User: The target is a HAMP domain-containing sensor histidine kinase from Bacteroides sp.

Target sequence: VHRGLDIIRTQGERLMEFTESFRHLSYLPPPDKRLFSLSGLLENLYELLQGDMQVRAISFSIRSAPSSIFLLGDENQFSQVLLNLLKNAMQALEGRAQGSIRVSLQQTTDRILIEIANNGPAILPEMQEKIFVPFFTTKTEGSGIGLSLCRQILRLHKGHLFVKESSSEQTVFCIELPLEEYGSEERANVP

Starting minibinder: MSGYSPPVRAALAAVRVGFVLMEGQSESEIRLLISNIEEILDAAAAGRPLPNAAESMQKILDLYAAMTPEEREDVRREFRRMAEEALR

Reply: All structures and outcomes here are a model's predictions, plausible but never checked by measurement.

User: The first trial is A54G. The binder's loop residue A54 rests against target T137. Is complex formation favoured or disfavoured?

Reply: Neither, the model predicts, so the parent sequence stays. Glycine only grazes target T137 and G142, and binder S56 loses its hydrogen bond to the target S143 backbone. The alanine methyl seems dispensable.

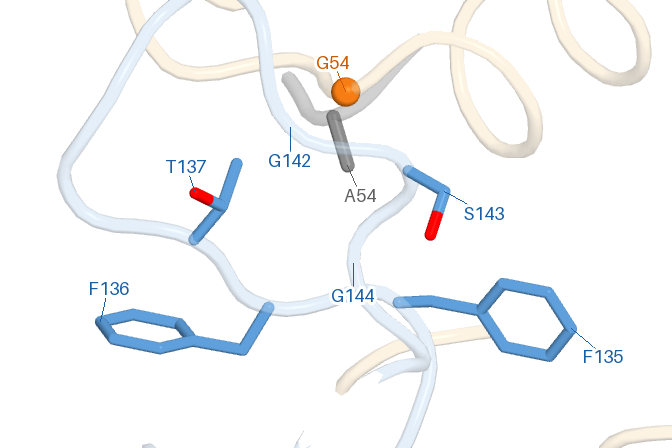
A54G near target T137, G142 and S143, with the old side chain gray, the new one orange and target residues blue. These views use one predicted model apiece and draw its polar contacts as dashes; the text follows the consensus of the predictions, so the two can differ.

User: In V20M+L21T, both on helix 1, V20 skims target S26 and Q152, while L21 nestles among target P134, I145, S148 and L149. Is binding up, down or flat?

Reply: Flat, as modelled, and neither is kept. M20 meets target S26, while T21 hydrogen-bonds to target S148 and still touches L149. That bond may offset the lost hydrophobic contact.

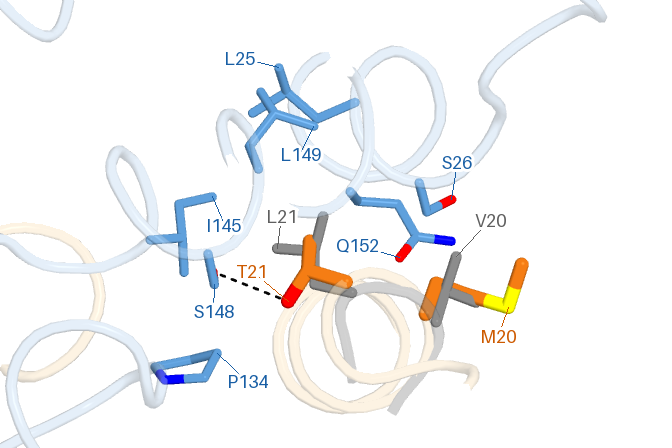
V20M+L21T with target S26, P134, I145, S148 and L149.

User: Next is V17P+G24I+E29V. V17 contacts target F22, L25 and S26, loop residue G24 brushes target R155, and E29 forms a salt bridge with target R151, close to the like-charged E129. Is binding preserved, improved or reduced?

Reply: Predicted binding is sharply reduced, with no reliable complex. Proline may disrupt helix 1, isoleucine may strain the loop, and valine cannot form the salt bridge, but their effects cannot be separated.

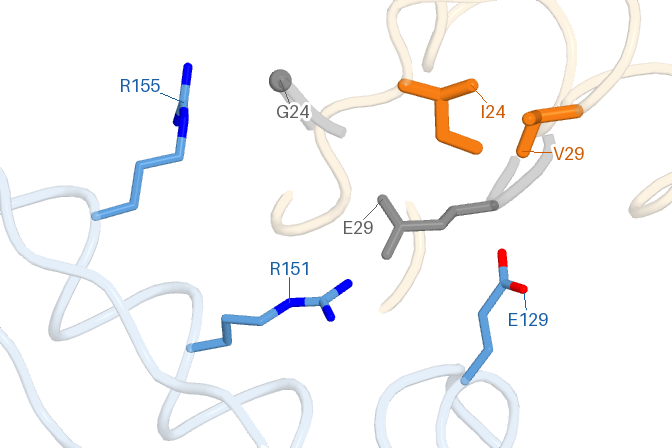
G24I+E29V, laid onto the parent's pose, with target E129, R151 and R155.

User: Would L21K+L63F be a gain or a loss? L21 fills the pocket by target I145 and L149, and L63, on helix 3, touches target L15 and F18.

Reply: A large predicted loss, leaving the binder's placement uncertain. Burying lysine's charge in a mostly hydrophobic pocket is a plausible cause, though the bulkier F63 could contribute.

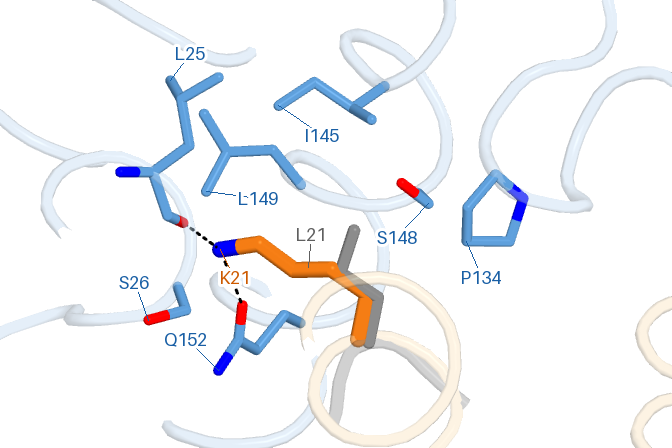
L21K with target P134, I145, S148 and L149.

User: A10 touches target F18, M22 touches target V133 and P134, and E55 makes a backbone hydrogen bond with target G142. Is A10T+M22L+E55K a poorer binder than the parent sequence?

Reply: No, it is expected to be equivalent, and is not adopted. T10 has no lasting contact, L22 retains target P134, and K55 brushes target E141. New contacts, including binder S28 bonding to target E129, may compensate.

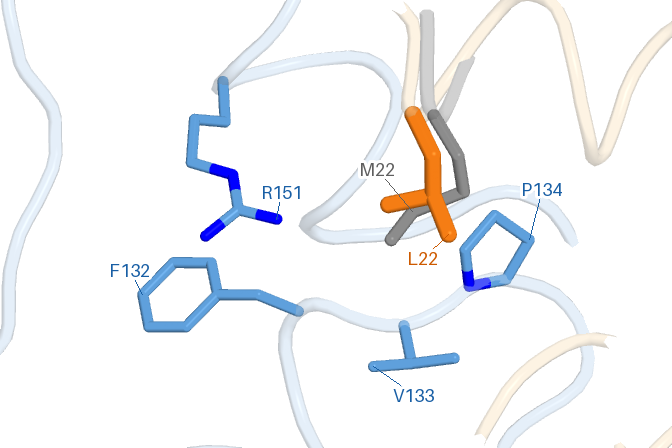
M22L with target V133 and P134.

User: A14, on helix 1, faces target F18 and F22, and L21 occupies its pocket by target L149. Does A14L+L21T favour or disfavour the complex?

Reply: The prediction favours it, making this the parent sequence. L14 lies against target F22, T21 hydrogen-bonds to target S148, and binder N36 and I40 now reach target F135. A larger hydrophobic side chain at 14 plausibly suits the aromatic surface, though A14L is never tested alone.

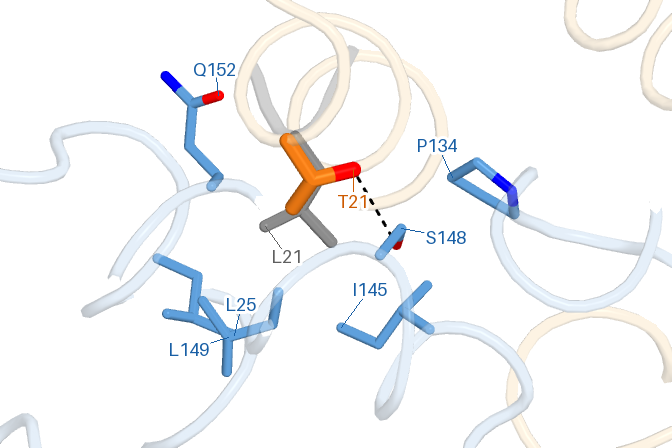
L21T with target P134, I145, S148 and L149.

User: L32D+L33Q+I40L changes helix 2. L32 contacts target K130 and V133, L33 meets target P134 and F135, and I40 also touches F135. Up, down or flat?

Reply: Far down in the prediction, with no dependable binding arrangement. Replacing two leucines with polar residues probably strips hydrophobic cover from target V133 through F135, although I40L may also matter.

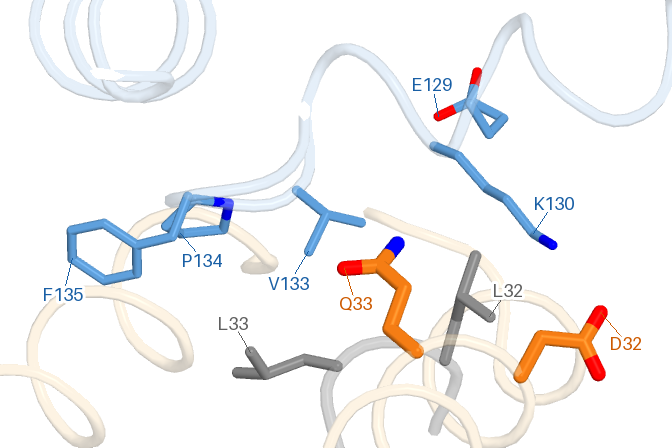
L32D+L33Q with target K130, V133, P134 and F135.

User: E55, on helix 3, now touches target F18 besides bonding to the G142 backbone. Does E55Y preserve, improve or reduce binding?

Reply: It reduces predicted binding, so E55 stays. Tyrosine keeps both interactions, and the contacts do not explain the decline.

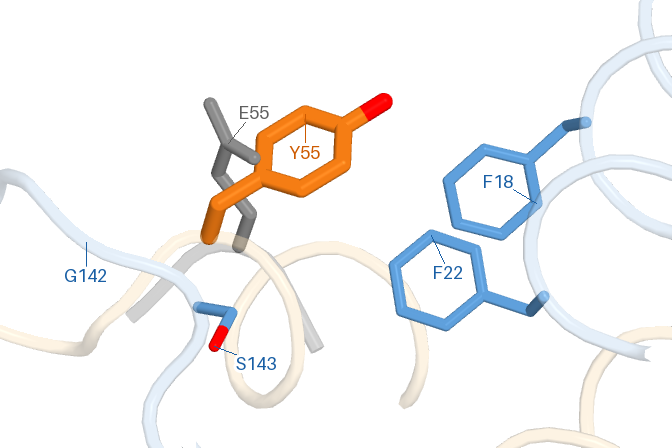
E55Y with target F18 and G142.

User: L32 leans on target K130 and V133, and K59, on helix 3, lies along target F18. Is L32K+K59D a gain or a loss?

Reply: A heavy computed loss, and the model cannot settle on a complex. K32 may repel target K130, while aspartate lacks the long carbon chain that lysine laid against target F18. Either could be responsible.

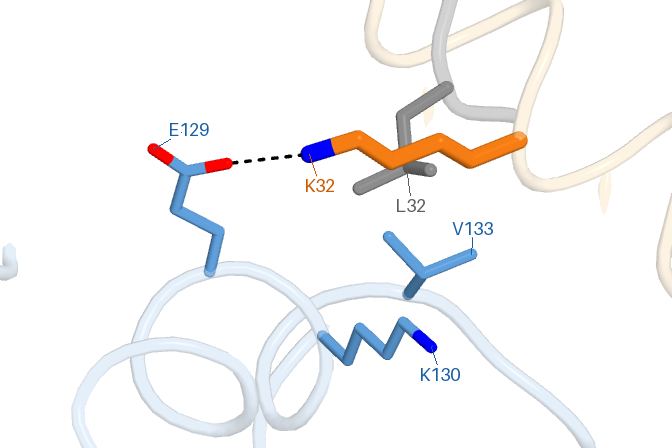
L32K with target E129, K130 and V133.

User: Loop residue N52 lightly touches target T137 through T140. Is N52D a poorer binder than the parent sequence?

Reply: No, the two are predicted to be equivalent, and N52 stays. Aspartate only skims target T137 and T138, forming no salt bridge with K139, which suggests little depends on this contact.

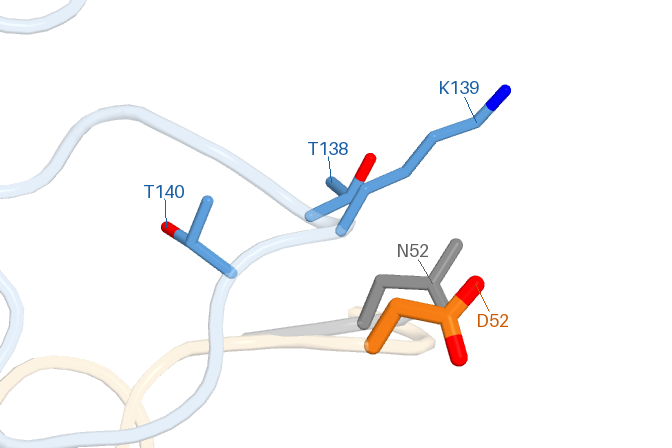
N52D with target T138, K139 and T140.

User: G18 sits just beside target P134 and F135, T21 bonds to target S148, and L32 contacts target K130 and V133. Is the complex favoured or disfavoured by G18Y+T21V+L32K?

Reply: Strongly disfavoured, by prediction, with no trustworthy structure. Tyrosine may not fit where glycine sat, and valine lacks threonine's hydroxyl. L32K recurs from another large loss, but is never isolated.

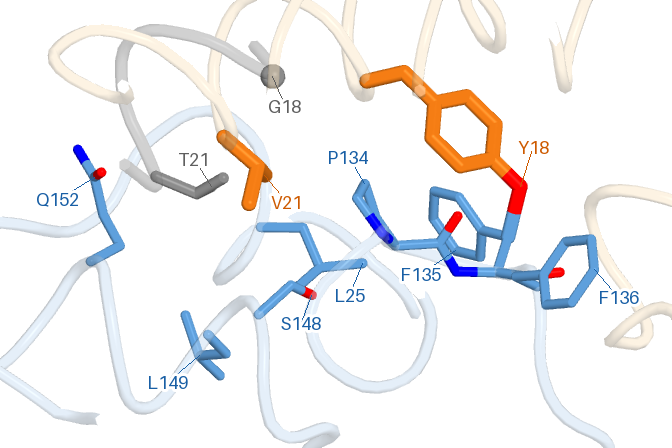
G18Y+T21V with target P134, F135, S148 and L149.

User: K59 lies against target F18. Up, down or flat after K59M?

Reply: Up, the model predicts, and K59M joins the parent sequence. Methionine keeps the contact with target F18. It offers similar reach without a charge, which likely suits the aromatic ring better.

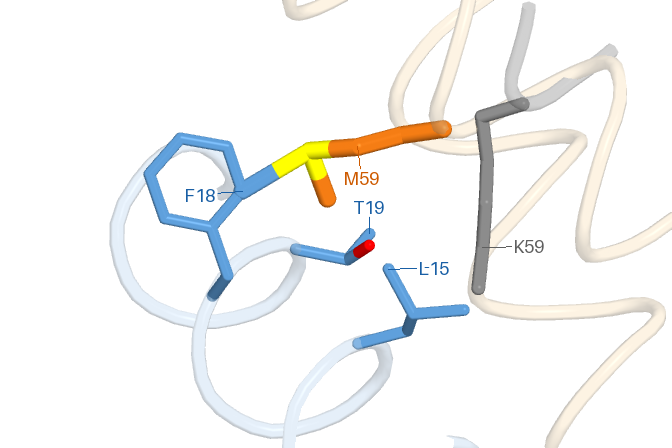
K59M with target L15, F18 and T19.

User: Neither A13, on helix 1, nor D62, on helix 3, consistently touches the target. Is binding preserved, improved or reduced by A13H+D62L?

Reply: Reduced, as computed, so both are dropped. H13 reaches target T19, L62 grazes target Q11, and binder L63 meets target L15. These added contacts leave the decline unexplained.

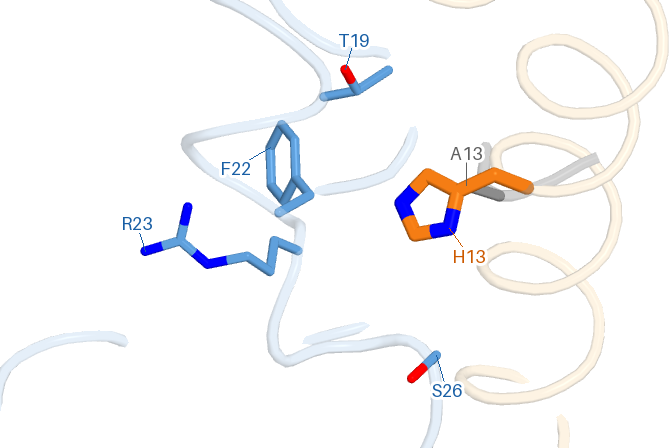
A13H with target T19, F22, R23 and S26.

User: G24K+Q25E+N52A alters the loops. G24 brushes target R155, Q25 rests on target R151, and N52 now contacts target K139. A gain or a loss?

Reply: A predicted loss, and the parent sequence stands. E25 forms salt bridges with target R151 and R155, and A52 touches target T138 and K139. However, K24 makes no lasting contact, and binder E23 loses its backbone hydrogen bond to target R155. Replacing glycine may reshape the loop enough to outweigh the salt bridges.

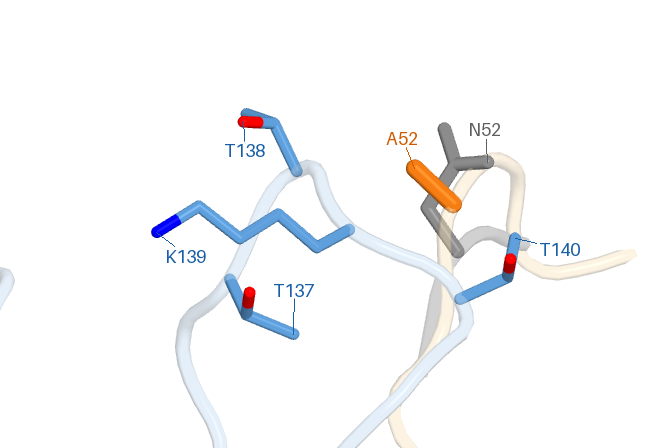
N52A with target T137, T138, K139 and T140.

User: A13 has no regular partner, T21 bonds to target S148, and M57, on helix 3, lies along target F135, F136 and T137. Is A13E+T21L+M57Q a poorer binder than the parent sequence?

Reply: No, it is predicted to bind better and becomes the parent sequence. E13 hydrogen-bonds to target S26, and L21 regains target P134 and I145. Q57 still touches target F135 and hydrogen-bonds to its backbone. Polar bonds beside a refilled hydrophobic pocket may explain the gain, but no single substitution can be credited.

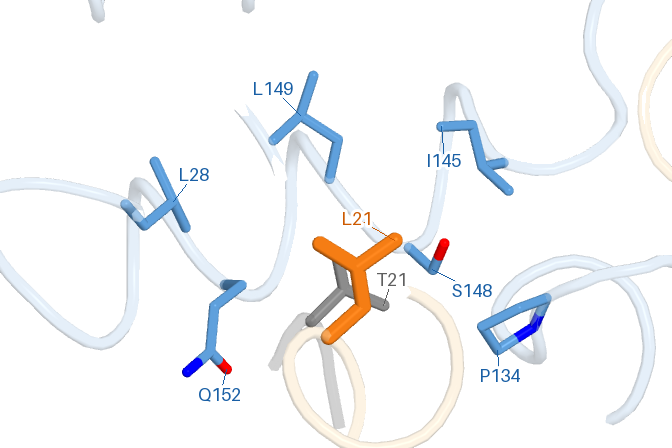
T21L with target P134, I145, S148 and L149.

User: Which design is best overall?

Reply: The one carrying A13E+A14L+M57Q+K59M, with L21 restored. It is predicted to bind far better than the start, with a confidently modelled interface.

Final sequence: MSGYSPPVRAALELVRVGFVLMEGQSESEIRLLISNIEEILDAAAAGRPLPNAAESQQMILDLYAAMTPEEREDVRREFRRMAEEALR

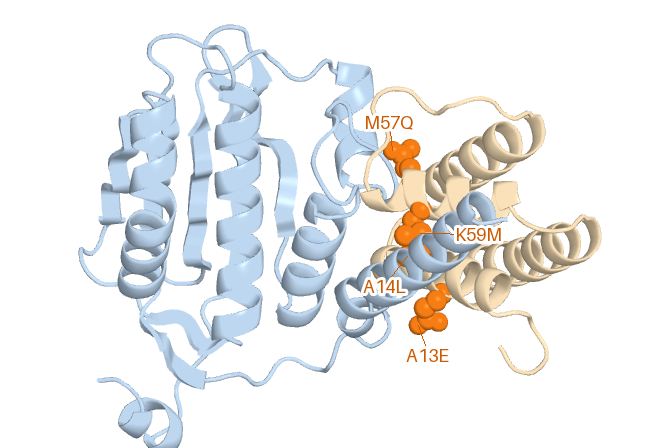
The final complex, with the target pale blue, the binder pale orange and side chains that differ from the start as orange spheres.

User: What does this target want from a binder?

Reply: The predictions favour hydrophobic cover in three places. Binder L14, V17 and M59 meet the target helix bearing F18 and L25, with K59M the only gain isolated to one substitution. L21 fills the pocket by target I145 and L149, where threonine is also tolerated. M22, L32, L33, I37 and I60 cover target V133 through F135.

Around these, the best model places polar partners: binder E13 with target S26, E29 with target R151, and D62 with target R14. Binder N36, E55, S56 and Q57 hydrogen-bond to the target's loop backbone.

The predictions argue against tyrosine at binder position 55. Less certainly, since these came in combinations, they discourage charges at 21 or 32, proline at 17, glutamine at 33, aspartate at 59, and large replacements for G18 or G24.